A methionine on a β-strand lay at the heart of this site, flanked by aromatic and charged residues. It belonged to the target, a MoaD/ThiS family protein from Cellulomonas, and the binder was a nanobody. All structures and binding effects here were model predictions, so experiments might show otherwise.

Target sequence: MPDTLMVTLRYFAGAGAAAGVEEEQAALPVGSTVADALGGAGDRRGPALTRVIAASSVMVDGVHQHTREATLRDGATLDVLPPFAGG

Starting nanobody: QLQLVESGGGLVQPGGSLRLSCEASGFTVSTYYMAWYRQAPGKQRELVAFITLDGFTMYADSVKGRFTISRDNAKNTVYLQMNSLRPEDTAIYYCAKIDGRGWDPDYPYWGKGTPVTVSS

The predicted pose of the binder on its target:
């Protein structure tokens, strides 16, 4: 049985509008990366979110991710912070 | 119990500098996202600077290169260094604590604000 992990995705500001929710949980295979979680979010919620995610900074448990290659732990929280609106 | 107290605002000429301080009590600033917002007369409050738990910073395009957010964890204080000030920077500046605990994405916990006026 492949193990899964649960992560929480939080969508700040305009990312929430693009996602249609401010927060969701996602189940992912163990070994999944930040990129995997965000790609899945875009697949589930549509191309507007995919575009916002591409321009966004991402935090894992409050720590900025310079790349999206880090593997996720069970219970991690990912924050999607788009560029500041009205900018 | 929680308190954010902004200070350092005032009247300054264009091209001048100010340093805003935000002293926190009742919580530790390094365990939350911290931010500076501003609200100009007749406008909505806007986010201008943001700092994460590990010290990563983000800025609005309008202030990038001129403003620097920082914090001093020993003093439990967040700063906004504002250089090359312009009249359009005139606003009340608010310090904010932002987190997911008791999460409310629309309403960060706010300080009282410190007014900044940039005028010749």
């Amino acid at each position: 049985m492949p193990d899964t992990l649960m992560v929480t995705l939080r969508y700040f500001a305009g990312a929430g509008a693009a996602a249609g929710v401010e927060e969701e949980q996602a189940a992912l295979p163990v070994g999944s990366t930040v990129a995997d979680a965000l790609g899945g979010a875009g697949d589930r919620r549509g191309p507007a979110l995919t575009r916002v995610i591409a321009a966004s900074s991402v935090m894992v448990d409050g720590v900025h991710q310079h790349t999206r290659e880090a593997t996720l732990r069970d219970g991690a929280t990912l924050d999607v912070l788009p560029p500041f609106a009205g900018g | 119990q929680l308190q954010l107290v902004e200070s350092g605002g005032g009247l300054v000429q264009p091209g001048g500098s100010l340093r805003l301080s935000c002293e926190a009590s009742g919580f530790t600033v390094s365990t939350y996202y911290m931010a500076w917002y501003r609200q100009a007369p007749g406008k909505q409050r806007e986010l201008v600077a943001f700092i994460t738990l590990d010290g990563f910073t983000m800025y609005a395009d309008s202030v990038k290169g001129r403003f620097t957010i920082s914090r001093d964890n020993a003093k439990n204080t967040v700063y906004l260094q504002m250089n090359s000030l312009r009249p359009e920077d005139t606003a009340i500046y608010y310090c904010a604590k932002i987190d997911g605990r008791g999460w409310d994405p629309d309403y960060p916990y706010w300080g009282k604000g410190t007014p900044v006026t940039v005028s010749s």

Numbering ran sequentially along each chain, without an antibody scheme. Every swap was made in the working design, meaning the best nanobody so far.

## Variant 1: T52S

Thr52, in the binder's CDR2 loop, rested against target Met59. Predicted affinity for the T52S variant went up, and the swap was kept. Serine preserved that contact, while binder Met58 lost touch with target Ser57. Removing a methyl group may have eased crowding.

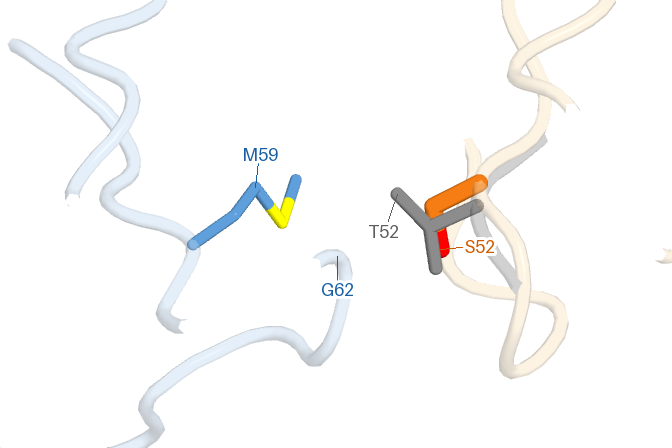
T52S, with the old side chain gray, the new one orange, and target Met59 and Gly62 blue. Throughout, dashed lines are the polar contacts of just the one model drawn; the text goes by what most predictions agree on, which may be fewer bonds.

## Variant 2: Y107H

Tyr107 in CDR3 had no lasting target contact. Against the working design, Y107H was computed to be about equivalent and was not adopted. Histidine found no partner either, which probably explained the indifference.

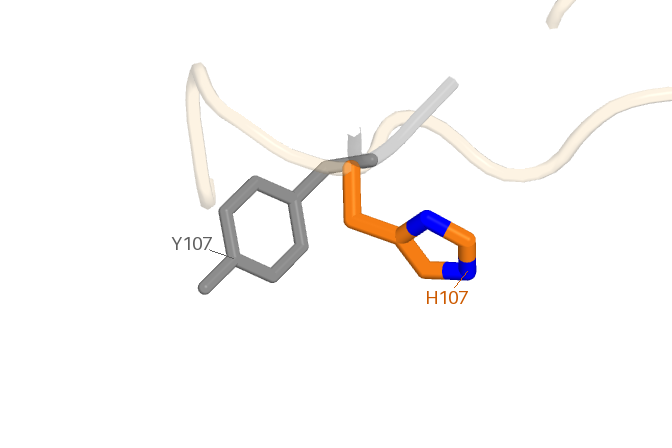
Y107H, with no target residue near enough to draw.

## Variant 3: T57A+R101P+Y107H

Thr57 in CDR2 and Arg101 and Tyr107 in CDR3 all lacked stable contacts. The binder bearing these swaps was predicted to engage the target more tightly and became the working design.

Pro101 nestled against target Arg10, Phe12 and Glu22, and binder Leu53 gained a backbone-to-backbone hydrogen bond with target Gly62. Proline may have stiffened the loop and removed charge repulsion near target Arg10, though its contribution was not isolated.

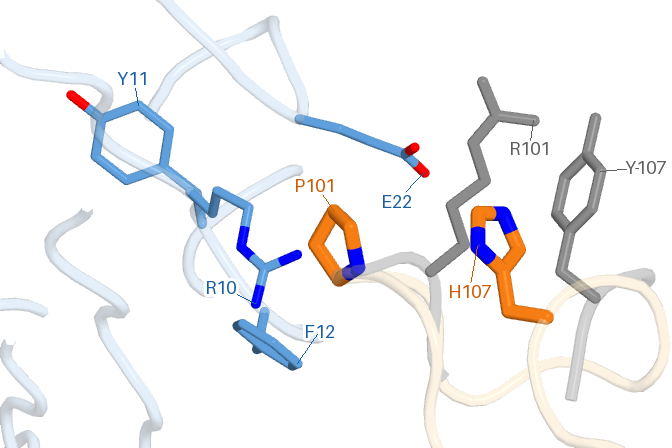
R101P and Y107H, with target Arg10, Tyr11, Phe12 and Glu22.

## Variant 4: L53F+Y59Q+P101R

Binder Leu53 lay against target Gly62, Tyr59 grazed target Phe84, and Pro101 met target Arg10, Phe12 and Glu22. Predicted affinity fell sharply, and the variant was dropped.

Phe53 added contact with target Asp61, and Gln59 stayed peripheral. Arg101 only brushed target Glu22 and Glu23, and binder Asp99 lost a backbone hydrogen bond to target Arg10. Disrupted CDR3 packing seemed the likeliest cause.

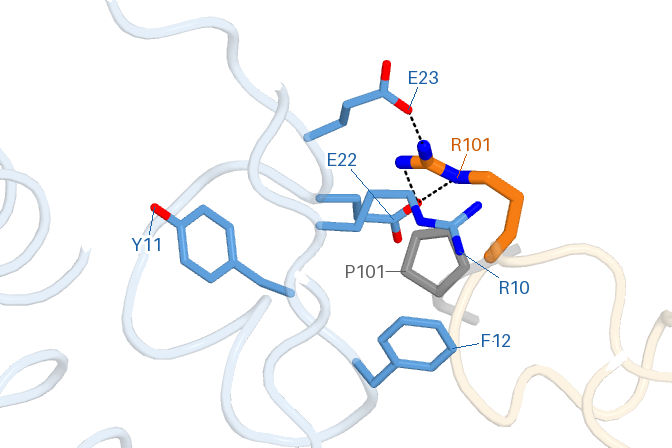
P101R, with target Arg10, Tyr11, Phe12, Glu22 and Glu23.

## Variant 5: D54L

Asp54 in CDR2 touched target Val63 and hydrogen-bonded to the backbone of target His64. D54L was modelled as far worse than the working design. Leucine still reached Val63, but its side chain could not accept a hydrogen bond. The bond between binder Leu53 and target Gly62 also vanished, suggesting that aspartate had positioned the loop.

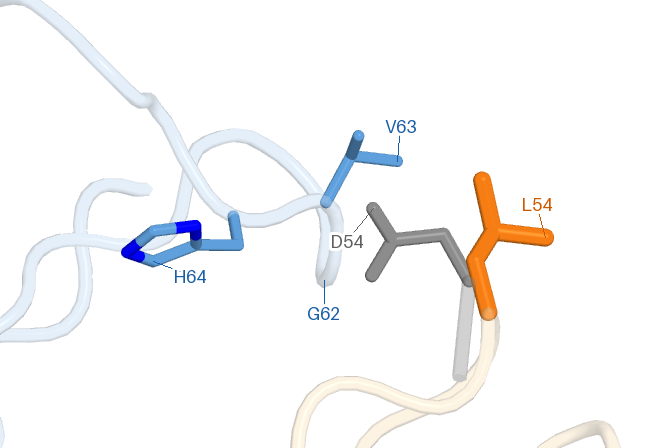
D54L, with target Gly62, Val63 and His64.

## Variant 6: Y59M

Tyr59 in CDR2 only skimmed target Phe84. The Y59M binder was expected to hold about as tightly as the working design, which stayed unchanged. Methionine made equally glancing contact, so this position apparently contributed little.

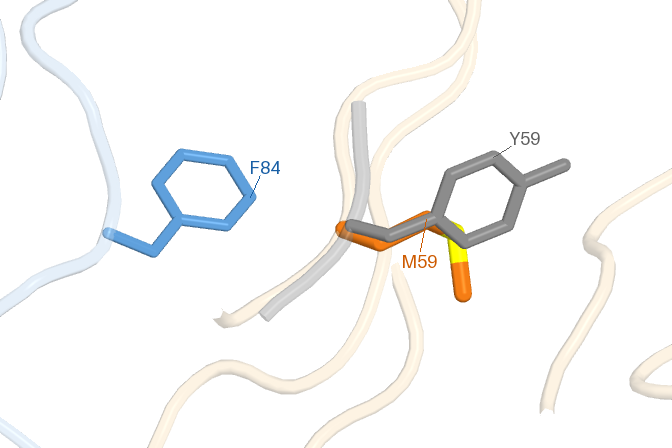
Y59M, with target Phe84.

## Variant 7: F56K+Y59F+G100W

Phe56 in CDR2 covered target Ser57, Met59 and His64. Binder Tyr59 grazed target Phe84, and Gly100 grazed target Arg10 and Phe12. Predicted affinity dropped steeply.

Lys56 retained only target His64, while Phe59 remained marginal. Trp100 spread over target Arg10, Phe12, Glu22 and Glu23, but binder Pro101 lost Arg10 and Phe12, and binder Asp99 lost its hydrogen bond. Tryptophan may have displaced its neighbors while lysine weakened hydrophobic packing.

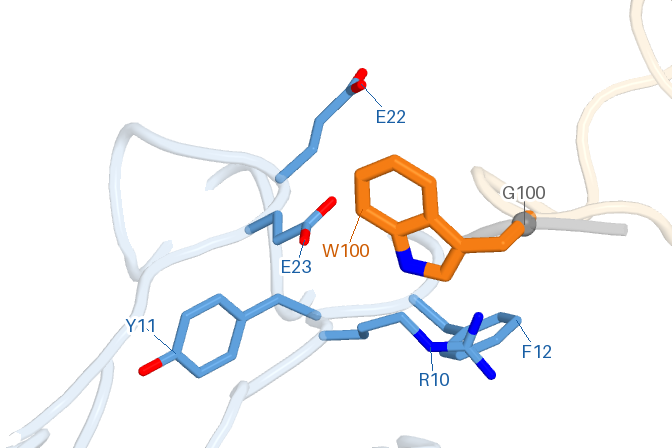
G100W, with target Arg10, Tyr11, Phe12, Glu22 and Glu23.

## Variant 8: F50V+M58V+H107G

Phe50 and Met58 in CDR2 pressed against target Leu81 and Phe84, with Met58 also reaching target Ser57 in this comparison. Binder His107 had no stable partner. The combination was computed to be worse than the working design.

Both valines kept only Phe84, binder Phe56 lost target Ser57, and Gly107 remained unengaged. Valine was probably too short to span this hydrophobic patch.

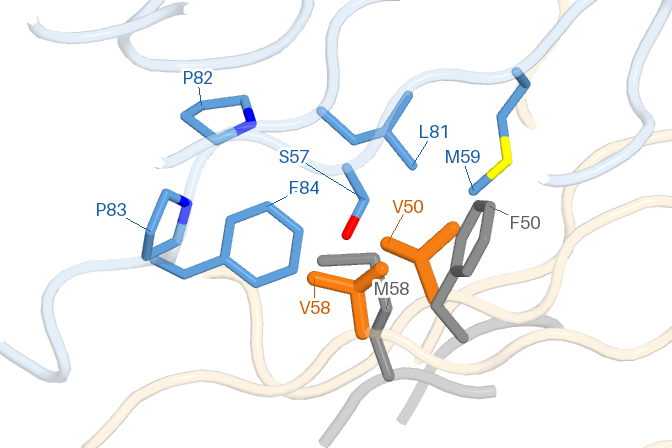
F50V and M58V, with target Ser57, Met59, Leu81, Pro82, Pro83 and Phe84.

## Variant 9: Y33N+L53V+P101E

Tyr33 in CDR1 contacted target Phe12, Met59, Gly62 and Asp79, hydrogen-bonding to the last. Leu53 held target Gly62, and Pro101 met target Arg10, Phe12 and Glu22. This binder was predicted to engage far less tightly.

No reliable binding arrangement emerged, so contacts could not explain the result. Lost aromatic packing, or a negative charge near target Glu22, might have contributed.

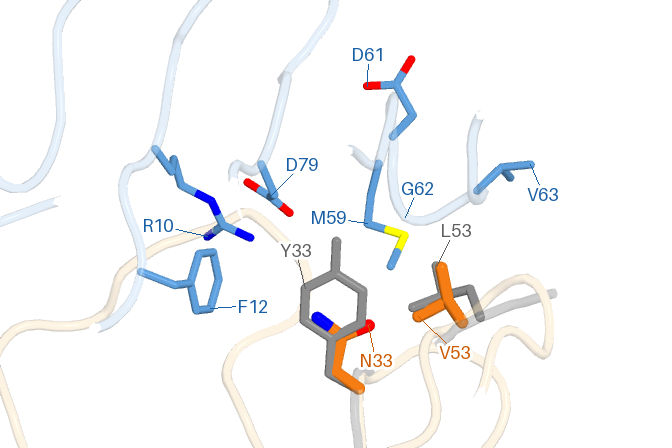
Y33N and L53V laid onto the earlier design's pose, with target Arg10, Phe12, Met59, Gly62 and Asp79.

## Variant 10: Y33M

Binder Tyr33 bridged target Phe12, Met59, Gly62 and Asp79. Predicted affinity for Y33M went down sharply. Methionine kept Met59 and Gly62 but lost Phe12 and Asp79, although binder Ile98 now reached target Phe12. A flexible hydrophobic chain apparently could not replace a ring carrying a hydrogen-bonding hydroxyl.

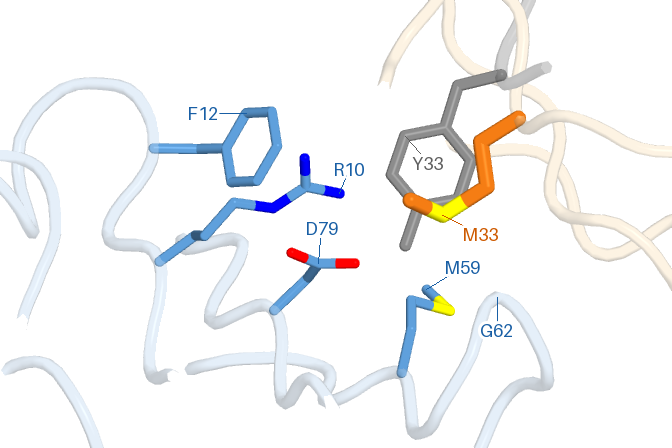
Y33M, with target Arg10, Phe12, Met59, Gly62 and Asp79.

## Variant 11: F56L

Binder Phe56 lay across target Ser57, Met59 and His64. Compared with the working design, F56L was modelled as far worse. Leucine lost only Ser57, so the size of the penalty suggested that a broad, flat ring mattered beyond simple hydrophobicity.

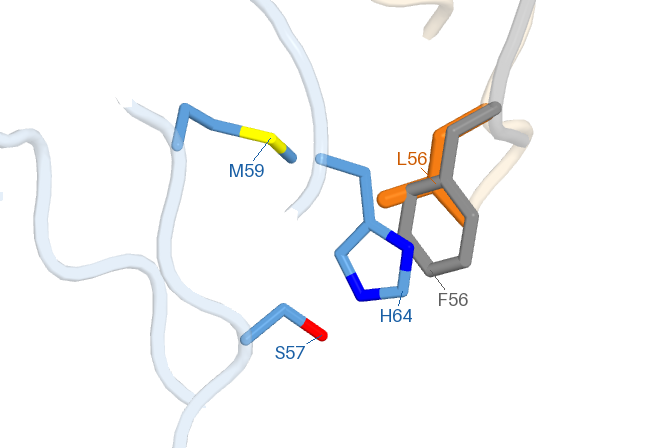
F56L, with target Ser57, Met59 and His64.

## Variant 12: T31S+P105D+D106E

Thr31 in CDR1 and Pro105 and Asp106 in CDR3 made no persistent target contact. The binder bearing these swaps was predicted to engage more tightly, and all were carried forward. The new residues also lacked stable partners, so the contacts left this gain unexplained.

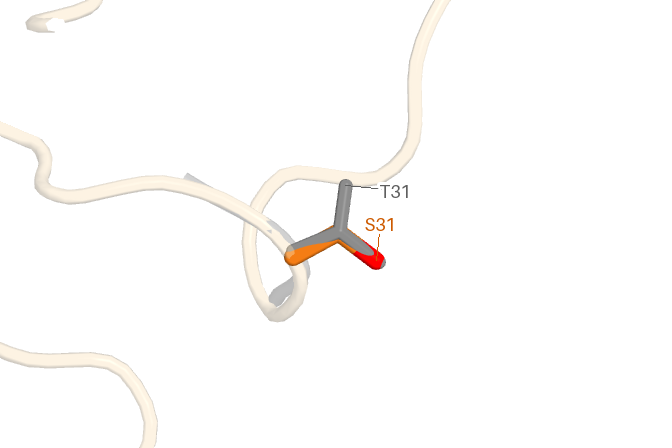
T31S, with no target residue near enough to draw.

## Variant 13: D99I

Asp99 in CDR3 made a backbone hydrogen bond to target Arg10. Predicted affinity for D99I went down. Isoleucine lost the bond and merely brushed the arginine. Its branched side chain may have shifted the backbone, and any attraction from aspartate's negative charge was gone.

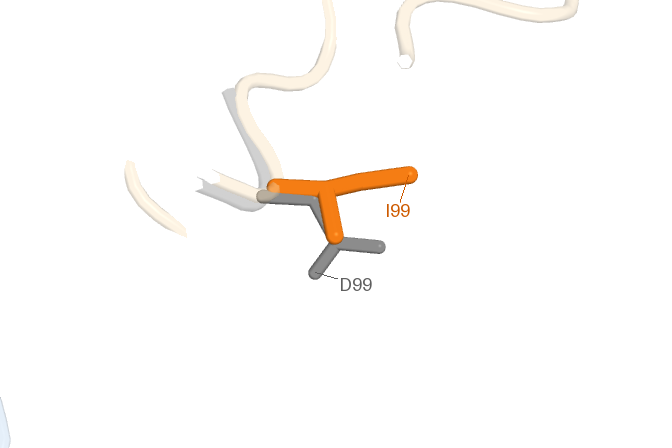
D99I, with no target residue near enough to draw.

## Variant 14: Y33F+S52N+F56T

Binder Tyr33, Ser52 and Phe56 converged on target Met59, with Tyr33 also hydrogen-bonded to target Asp79. Against the working design, the combination was computed to be far worse. The variant could not be placed reliably on the target. Losing a hydroxyl at 33 and a ring at 56 plausibly hurt, as might added bulk at 52.

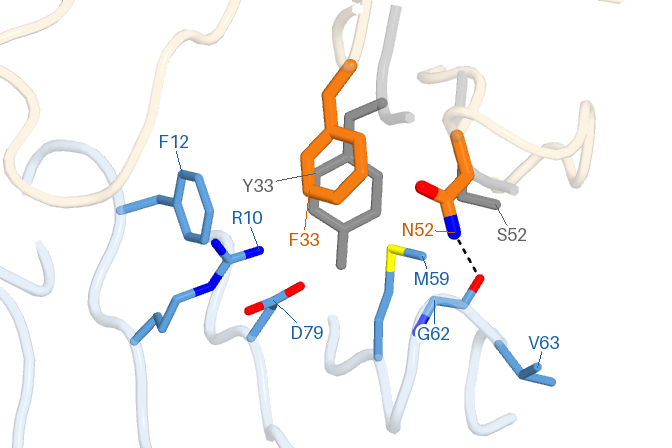
Y33F and S52N, with target Arg10, Phe12, Met59, Gly62, Val63 and Asp79.

## Variant 15: L53W+P101L+G102S

Binder Leu53 held target Gly62, Pro101 met target Arg10, Phe12 and Glu22, and Gly102 grazed that same glutamate. This binder was expected to engage far less tightly.

Trp53 added target Asp61, Leu101 kept proline's partners, and binder Trp103 gained target Phe12 and Leu81. However, Ser102 had no stable contact, and binder Asp99 lost its hydrogen bond. The extra packing may have come at the expense of loop geometry.

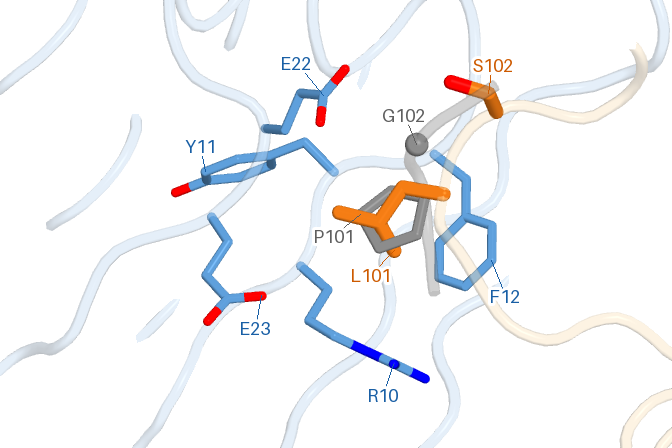
P101L and G102S, with target Arg10, Tyr11, Phe12, Glu22 and Glu23.

## Variant 16: Y33K+L53T+F56Y

Binder Tyr33 and Phe56 flanked target Met59, while Leu53 bonded through its backbone to target Gly62. Predicted affinity fell greatly. The modelled complex was too uncertain to reveal contacts. Given Y33M, losing Tyr33 was a reasonable suspect, but the swaps could not be judged separately.

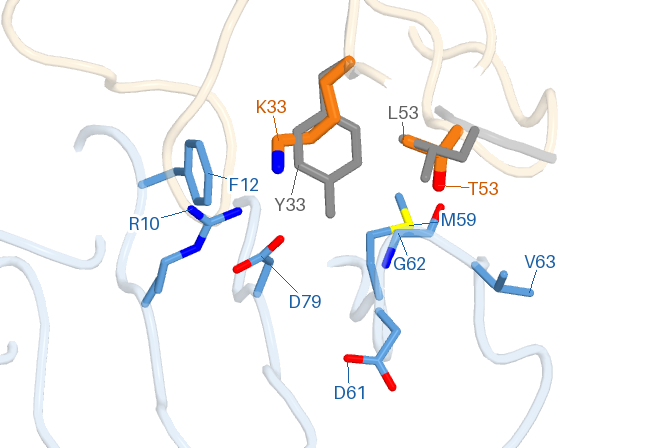
Y33K and L53T laid onto the earlier design's pose, with target Arg10, Phe12, Met59, Gly62 and Asp79.

## Variant 17: Y33F+M58A+P101R

Binder Tyr33 hydrogen-bonded to target Asp79, Met58 covered target Ser57, Leu81 and Phe84, and Pro101 met target Arg10, Phe12 and Glu22. The variant was computed to be far worse than the working design. It yielded no trustworthy complex, though losing a hydroxyl, hydrophobic bulk and loop rigidity could each have contributed.

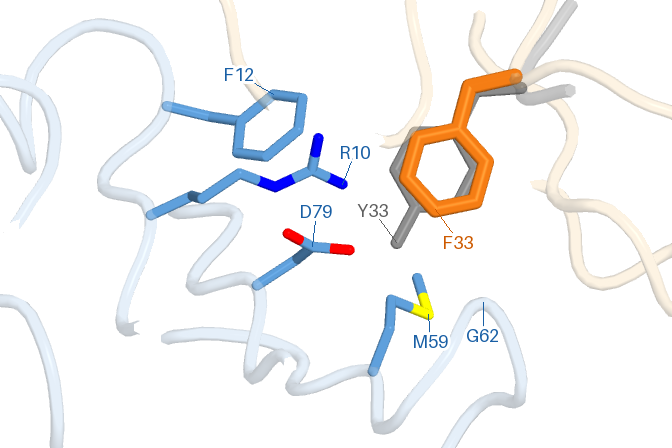
Y33F, with target Arg10, Phe12, Met59, Gly62 and Asp79.

## Variant 18: G100Q

Gly100 in CDR3 lightly touched target Arg10 and Phe12. The G100Q binder was predicted to engage less tightly than the working design. Glutamine made the same faint contacts, which offered no explanation. Perhaps the loop relied on backbone angles that glycine adopts more easily.

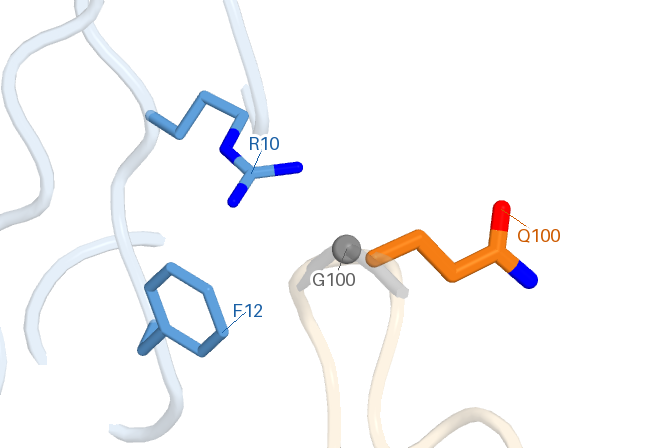
G100Q, with target Arg10 and Phe12.

## The resulting design

Variant 12 was the best overall. It carried T31S+T52S+T57A+R101P+P105D+D106E+Y107H and was predicted to bind far better than the starting nanobody, with a confidently modelled interface.

Final sequence: QLQLVESGGGLVQPGGSLRLSCEASGFTVSSYYMAWYRQAPGKQRELVAFISLDGFAMYADSVKGRFTISRDNAKNTVYLQMNSLRPEDTAIYYCAKIDGPGWDDEHPYWGKGTPVTVSS

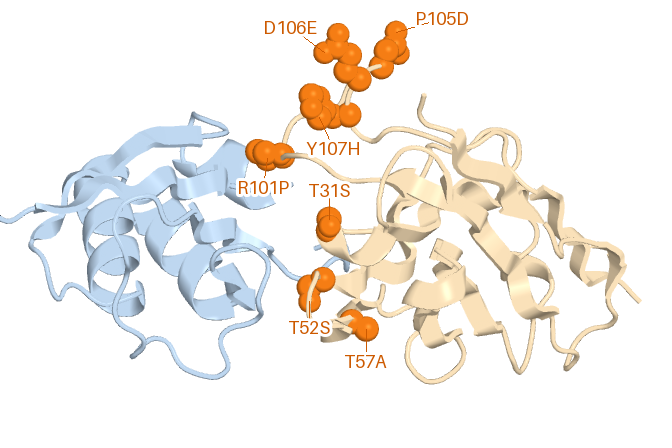
The final complex, with the target pale blue, the binder pale orange, and side chains differing from the start as orange spheres.

## What this target wanted

The predictions favored aromatic rings around target Met59: a tyrosine at binder position 33, able to hydrogen-bond to target Asp79, and a phenylalanine at 56, with a small serine at 52. Nearby, they favored binder Asp54 bonding to the backbone of target His64, and the backbone of Leu53 pairing with target Gly62.

Large hydrophobic residues appeared to suit target Leu81 and Phe84, which were covered by binder Phe50 and Met58, with framework Leu47 also on Phe84. Facing target Arg10, Phe12 and Glu22, the preferred CDR3 held Asp99, Gly100 and Pro101, although proline was never tested alone.

The predictions argued against trading the rings at 33 and 56 for aliphatic chains, making Asp54 or Asp99 hydrophobic, shortening Phe50 and Met58 together, or enlarging Gly100. Variants that gained contacts through bulkier residues while losing the hydrogen bond to target Arg10 were consistently predicted to bind much more weakly.